# Tuning a minibinder against a DUF4286 protein

How does a small protein cover an exposed beta sheet where oily and polar side chains lie side by side? It has to bury the hydrophobic groups without leaving the polar ones stripped of water and short of partners. The target here, a DUF4286 domain-containing protein from Cytophagales, offers such a surface, bordered by a helix and by loops bearing acidic residues.

Target sequence: MVVYNVTMNVDSGIEKDWFQWMKDIHIKNVIETGYFVDCKVFQLISDEPQGTTYAFQYFADAYEDVLKYQEEHGARLQMEVVSRYGDKVMSFRTMLEQVHQHIG

Starting minibinder, 64 residues: SEDYVEIEVEVTLRDENGNVIATQTATFMVLKELLEDDKRRERVFKRIAFMRGILQQQLEQQNQ

Folding the sequences together gives this model.
């Protein structure tokens, strides 16, 4: 299991509109590519001087699925956010590999 | 691309002797129009610098 983690920092003035659009449109567009089985959304709990930070964790079966997603859809879907929000949303991407799951 | 540039940042985690433990790279997609005006460009780079700090914290947590 691999997590394609998108960290987004968003201006407070557009946060409500942006989050609704993320839930209604963008996340669905990413999932509809077929490379991810799930998306979990987290807000960073911290004292931040700049905007609010969110983590969008897209779960893939394998690292290769993330590579294919980025190759086939990455720029287009990143541009979907960038073209809509400009410099009011800034993001970067990291990849996490699941190395353990403890079920309780 | 004709509409955007990609700005790359790198963060490095070092031990007490200055040896590199880990590195992480992140890329930001930025509309070219945002880099043409001095005030907008300054805002973009200030925001990238802030995000680089978040990336550094993630790298530190991954190496705990």
């Amino acid at each position: 299991m691999v997590v394609y983690n998108v960290t987004m920092n968003v201006d407070s003035g557009i946060e409500k509109d942006w989050f609704q659009w993320m839930k209604d449109i963008h996340i669905k567009n990413v999932i509809e590519t077929g490379y991810f089985v799930d998306c979990k959304v987290f807000q960073l709990i911290s004292d931040e001087p700049q905007g609010t930070t969110y983590a969008f964790q897209y779960f893939a079966d394998a690292y290769e699925d993330v590579l294919k997603y980025q190759e086939e859809h990455g720029a287009r879907l990143q541009m979907e956010v960038v073209s809509r929000y400009g410099d009011k949303v800034m993001s970067f991407r990291t990849m996490l590999e699941q190395v353990h799951q403890h079920i309780g | 691309s004709e509409d955007y540039v990609e700005i790359e940042v790198e963060v490095t985690l070092r031990d007490e002797n200055g040896n590199v433990i880990a590195t992480q790279t992140a890329t930001f997609m930025v509309l070219k129009e945002l880099l043409e005006d001095d005030k907008r460009r300054e805002r973009v780079f200030k925001r990238i610098a802030f995000m680089r700090g978040i990336l550094q914290q993630q790298l530190e947590q991954q190496n705990q």

The binder lays its second strand and second helix against the target's sheet around Met90 and Phe92, and also reaches the target's helix at Met79 and Val82. All structures and binding effects described here come from computer prediction, not from laboratory measurement. Each mutant is compared with the template, meaning the best design so far.

## 1. I54V

I54V is predicted to bind more weakly than the starting design. Ile54, in the binder's second helix, rests against target Thr53 and Phe92. Valine is one carbon smaller and reaches only Phe92, so the loss probably reflects less complete coverage of the sheet.

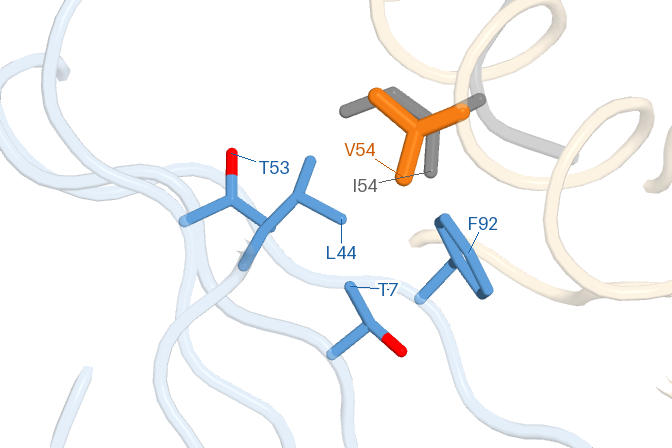
The I54V change, with the old side chain in gray, the new one in orange and target Thr7, Leu44, Thr53 and Phe92 in blue. In every panel, a dashed line is a polar contact in that particular model; the discussion ignores those that don't recur across predictions.

## 2. L55F

The L55F mutant underperforms in silico. Leu55, in the same binder helix, touches target Phe92, and phenylalanine extends that contact to Thr94. Elsewhere, binder Glu6 forms a salt bridge with target Arg93, and binder Thr27 pairs backbones with it, but contacts with target Val82 and Lys88 are lost. The rigid ring may fit less well despite its greater reach.

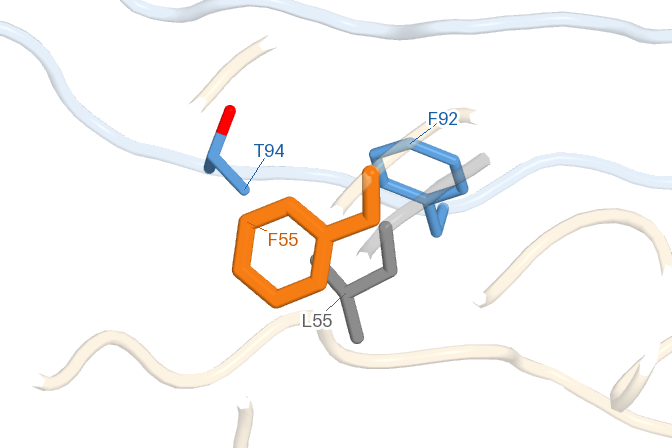
L55F beside target Phe92 and Thr94.

## 3. I54N

I54N is expected to hurt badly. Isoleucine's packing against target Thr53 and Phe92 gives way to glancing contact with Leu44, Glu48 and Thr53. Binder Gln58 also loses its hydrogen bond to target Thr7, although the Arg93 contacts appear again. A polar amide seems a much poorer substitute here than valine, which at least remains hydrophobic.

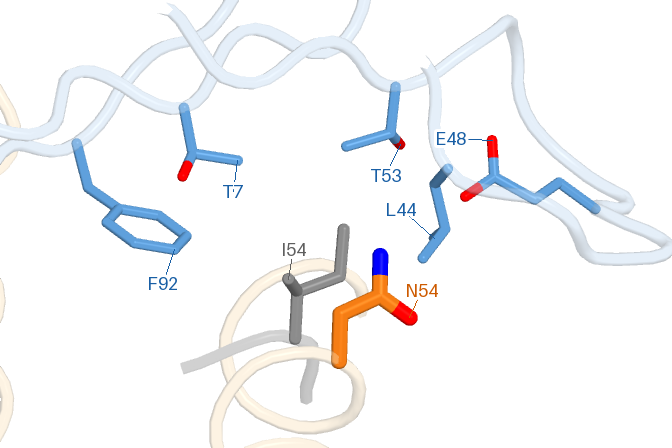
I54N among target Thr7, Leu44, Glu48, Thr53 and Phe92.

## 4. R43M

R43M is computed to be favorable, and this mutant becomes the template. Arg43, in the binder's second helix, forms a salt bridge with target Asp87, whereas methionine has no lasting contact with the target. The contacts with target Arg93 are gained, but they also accompany L55F and I54N, so they do not readily explain the result. Exposed salt bridges often contribute little, because water already solvates both charges well.

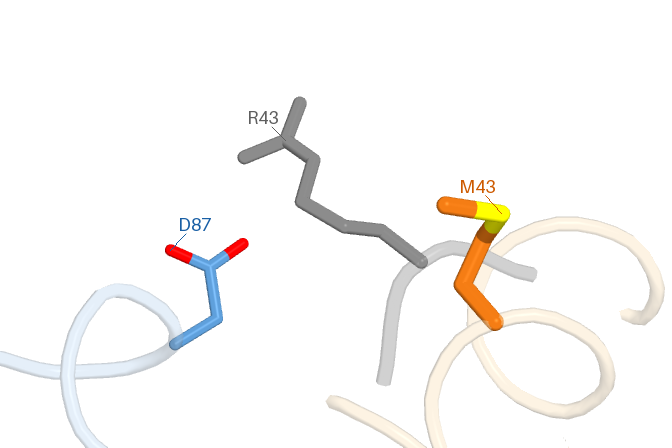
R43M near target Asp87.

## 5. L55F

On the template carrying Met43, L55F is again predicted to weaken binding. The ring keeps leucine's contact with target Phe92 and adds Thr94, this time with nothing altered elsewhere. That points toward a local problem of size or shape.

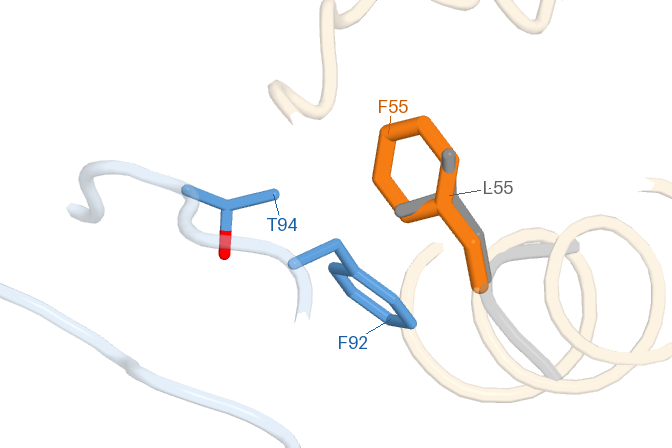
L55F with target Phe92 and Thr94.

## 6. L34D

L34D is computed to be roughly neutral, and the template keeps leucine. Leu34, in the binder's first helix, leans on target Asp87, so aspartate brings like charges together. Binder Arg47 regains its hold on target Lys88, while the contacts with target Arg93 disappear. Water may screen the repulsion at this loop, or the various shifts may cancel.

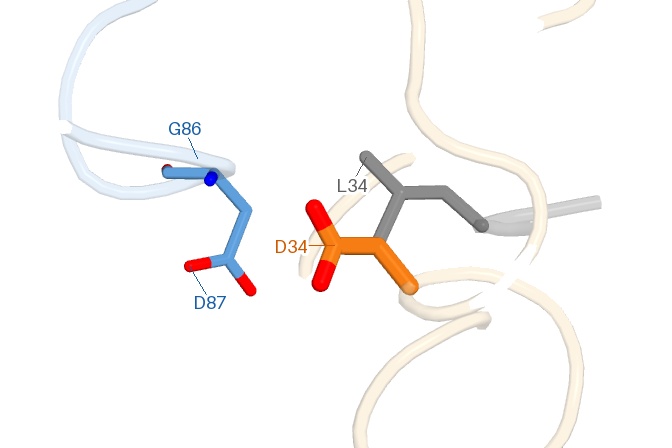
L34D next to target Gly86 and Asp87.

## 7. L55W

The L55W mutant underperforms severely in silico. Leucine sits against target Phe92, but with tryptophan the prediction yields no reliable binding arrangement. Taken with phenylalanine, this suggests that larger aromatic side chains are increasingly hard to accommodate here.

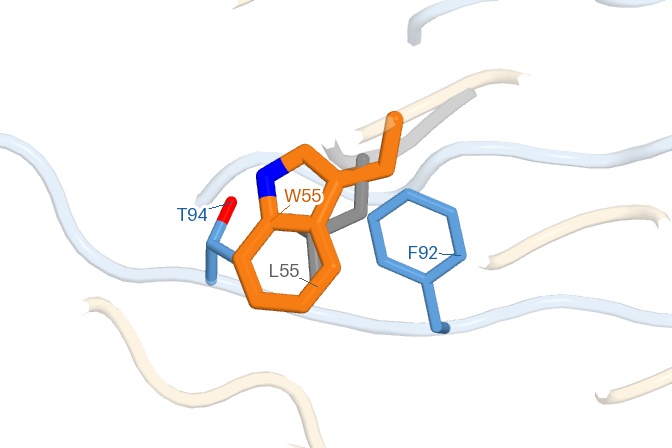
L55W alongside target Phe92 and Thr94.

## 8. Y4R

Y4R is expected to hurt binding. Tyr4, in the binder's first strand, lies against Met79 on the target's helix, while arginine only grazes target Ala75. A contact between binder Gln62 and target Leu96 also goes. Aromatic rings pair well with methionine, and a flexible, charged side chain probably covers it less effectively.

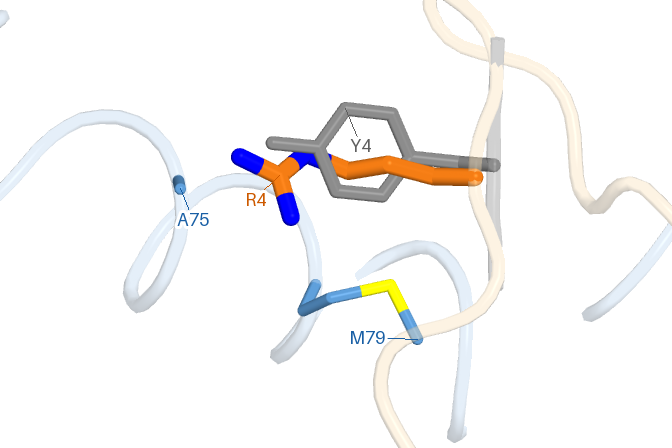
Y4R near target Ala75 and Met79.

## 9. Q58I

The Q58I change is computed to be unfavorable. From the binder's second helix, Gln58 hydrogen bonds to target Thr7 and touches Phe92. Isoleucine keeps no stable contact with the target, and binder Gln62 leaves target Leu96. Added hydrophobicity apparently cannot replace an amide that reaches a hydroxyl partner.

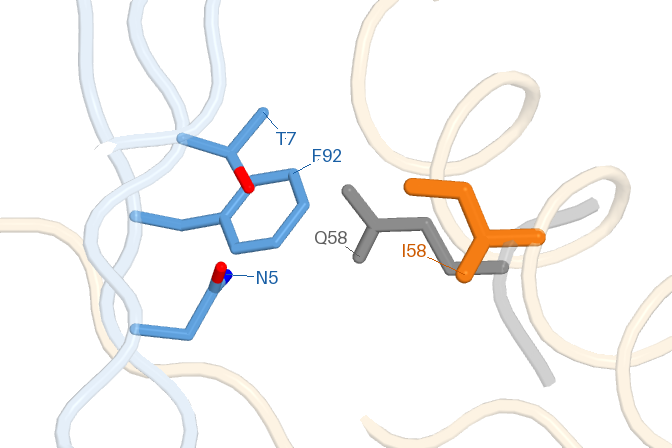
Q58I with target Asn5, Thr7 and Phe92.

## 10. M51V

M51V is predicted to bind far more weakly. Met51, in the binder's second helix, stretches across target Asn9, Met90, Ser91 and Phe92 at the center of the site. With valine, the binder cannot be placed with any certainty. A short, beta-branched side chain likely leaves a gap, and it is also less suited to a helix.

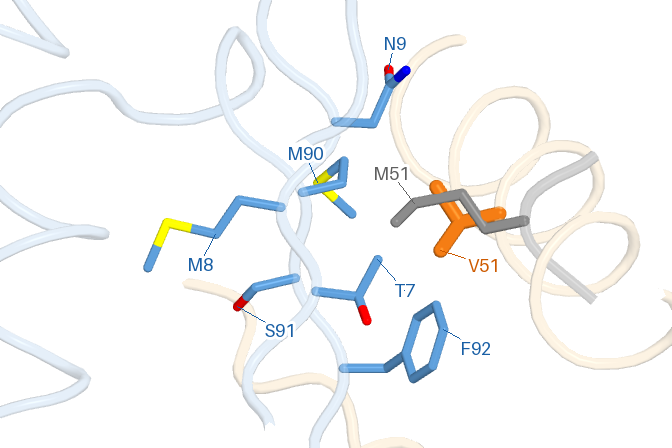
M51V amid target Thr7, Met8, Asn9, Met90, Ser91 and Phe92.

## 11. M51W

M51W is computed to be strongly unfavorable. Tryptophan keeps target Phe92 but exchanges Asn9, Met90 and Ser91 for Leu44, Glu48 and Thr53. Binder Met29 and Leu31 both lose target Met79, and new contacts, including a salt bridge from binder Arg40 to target Asp87, fail to compensate. The bulky ring seems unable to occupy the space that flexible methionine fills.

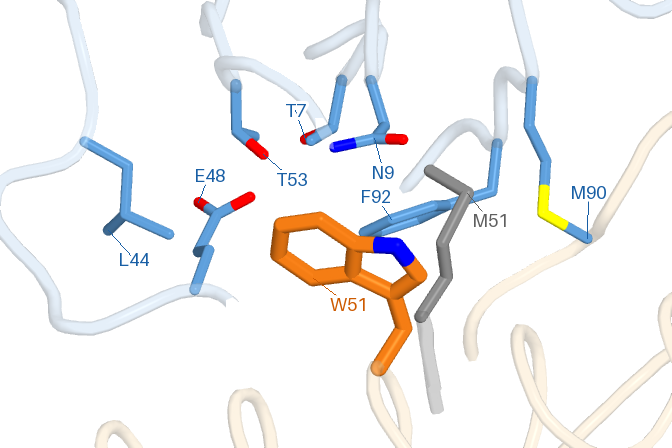
M51W among target Thr7, Asn9, Leu44, Glu48, Thr53, Met90 and Phe92.

## 12. L31A

In silico, L31A underperforms the template. Leu31, in the binder's second strand, covers Met79 and Val82 on the target's helix, whereas alanine merely brushes Val82. Binder Tyr4 picks up target Ala75, and binder Gln62 loses target Leu96. The likely cost is reduced hydrophobic burial against the helix.

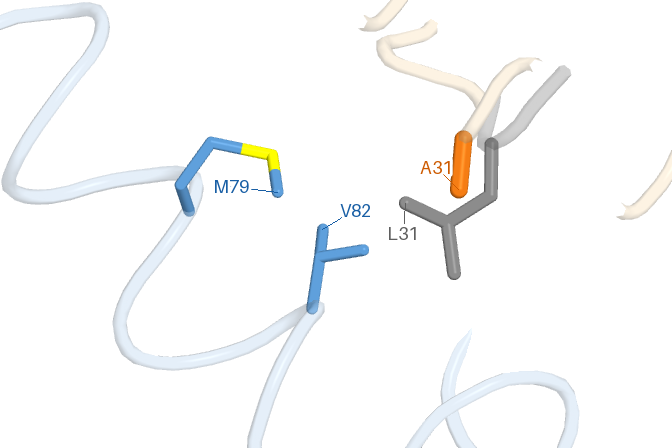
L31A beside target Met79 and Val82.

## 13. Q24V

Q24V is expected to hurt a great deal. At this position in the binder's second strand, glutamine and valine both touch target Thr94, so the local contact does not explain the drop. The differences lie in the binder's second helix, where Gln58 loses target Thr7 and Phe92, and Gln62 loses target Leu96. Gln24 may help keep that end of the helix seated.

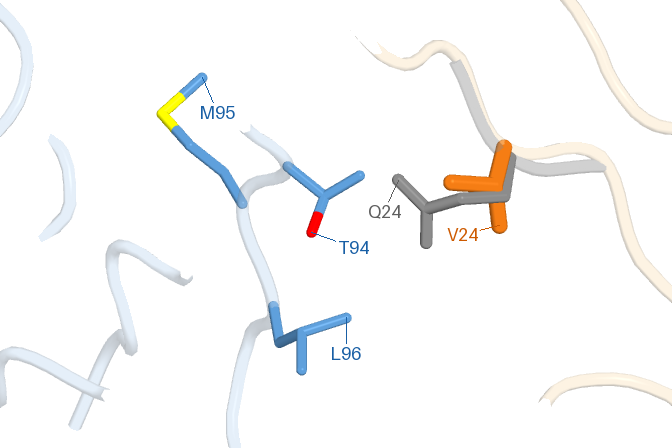
Q24V with target Thr94, Met95 and Leu96.

## 14. R47K

The R47K mutant is predicted to bind more tightly, so Lys47 joins Met43 in the template. In the binder's second helix, lysine preserves arginine's salt bridge to target Asp11, its hydrogen bond to the Asp87 backbone and its packing against Gln50 and Met90. It gives up hydrogen bonding to target Asn9.

Meanwhile, binder Met29, Leu34 and Phe50 gain contact with target Ala75, Gly86 and Asn9, respectively, and the contacts with target Arg93 drop away. The slimmer cation may let the interface settle while keeping the charge pair.

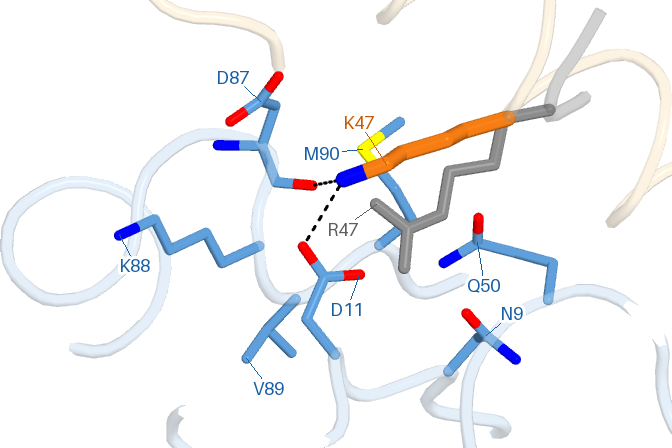
R47K among target Asn9, Asp11, Gln50, Asp87, Lys88, Val89 and Met90.

## 15. Q58S

Much weaker binding is predicted for Q58S. Serine loses glutamine's hydrogen bond to target Thr7 and its contact with Phe92, and binder Gln62 again parts from target Leu96. Serine can form hydrogen bonds but is probably too short to make this one. Together with isoleucine, it suggests that the position needs both length and polarity.

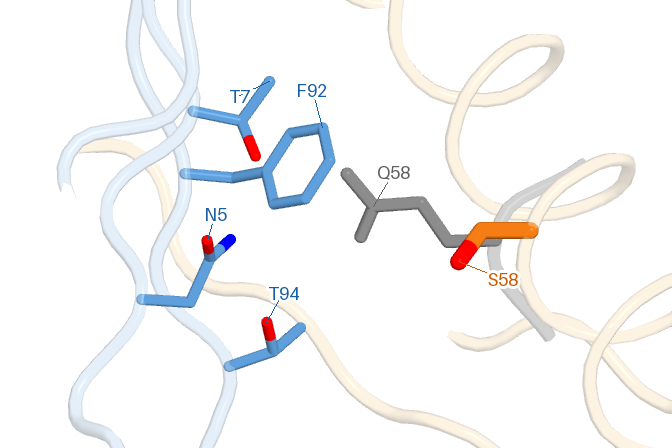
Q58S near target Asn5, Thr7, Phe92 and Thr94.

## 16. L55T

L55T underperforms by a wide margin in silico. Where leucine rests on target Phe92, threonine leaves the modelled complex too uncertain to interpret. It is smaller, more polar and less favorable in a helix. Since larger rings also fare poorly, a medium-sized aliphatic side chain appears to suit this spot.

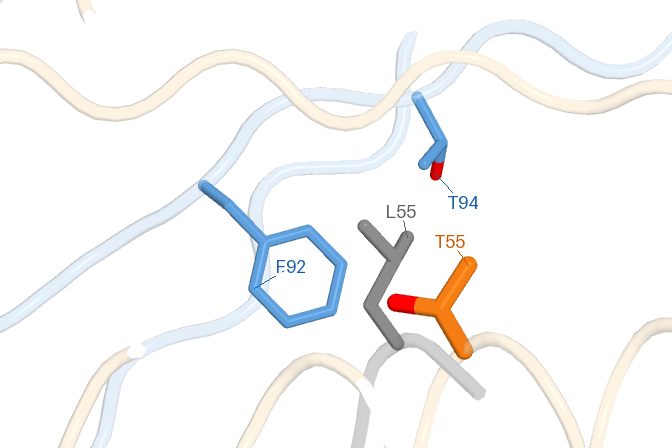
L55T beside target Phe92 and Thr94.

## 17. A26V

A26V is expected to help, and it is carried into the template. Alanine and valine, in the binder's second strand, both touch target Phe92, and no other contacts shift. Valine's extra methyl groups may fill the space beside the ring more snugly, and beta-branched residues generally favor strands.

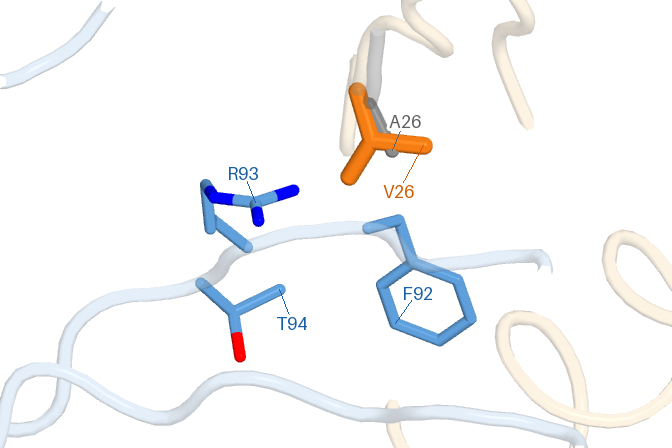
A26V with target Phe92, Arg93 and Thr94.

## 18. K47G

K47G is computed to be highly unfavorable. Glycine loses lysine's salt bridge to target Asp11 and hydrogen bond to the Asp87 backbone, keeps only faint contact with Gln50 and Met90, and the binder shifts on the target. The change probably removes a positioning anchor, and glycine's flexibility may also loosen the helix.

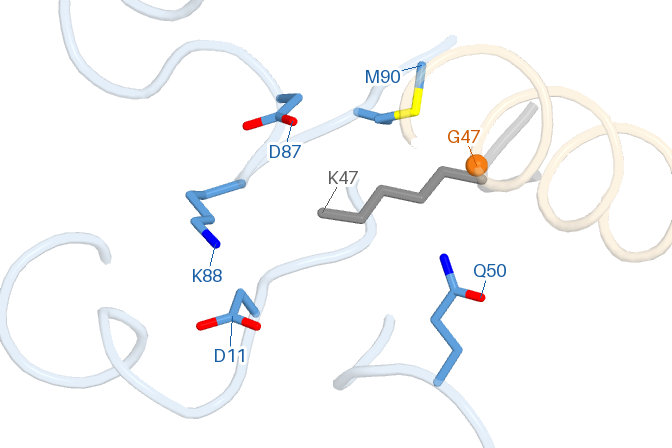
K47G near target Asp11, Gln50, Asp87, Lys88 and Met90.

## What this target wants from a binder

The best design combines A26V, R43M and R47K, and it far outperforms the starting design in silico, with a confidently predicted interface.

Final sequence: SEDYVEIEVEVTLRDENGNVIATQTVTFMVLKELLEDDKRREMVFKKIAFMRGILQQQLEQQNQ

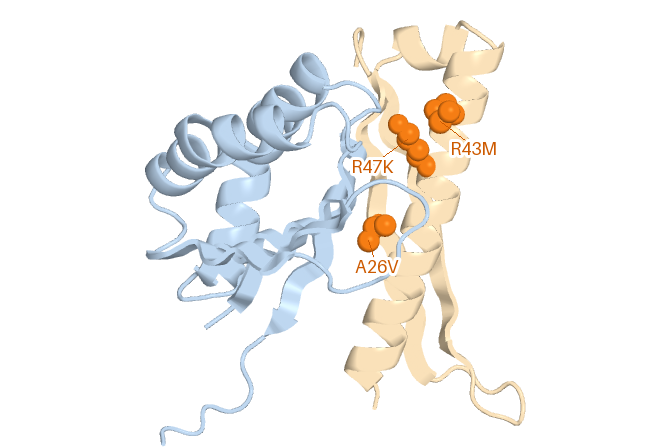
The whole final complex, with the target in pale blue, the binder in pale orange and the side chains that differ from the start as orange spheres.

The predictions favor a closely fitted hydrophobic cover over target Met90 and Phe92, supplied by binder Val26, Phe28, Ile48, Met51, Ile54 and Leu55. Among the side chains tried, they prefer valine at 26, flexible methionine at 51, isoleucine at 54 and leucine at 55. Binder Tyr4, Met29 and Leu31 extend this cover onto the target's helix around Met79.

Around that core, the predictions favor polar side chains long enough to reach their partners: binder Lys47 for target Asp11, and binder Gln58 for target Thr7, with binder Gln24 retained beside target Thr94. A salt bridge from binder position 43 to target Asp87 appears dispensable.

In the binder, the predictions argue against large rings at 51 or 55, shorter side chains at 31, 47, 51, 54, 55 or 58, arginine at 4, and branched hydrophobic replacements for the glutamines at 24 and 58. On this surface, they reward a side chain's fit more than the addition of new contacts.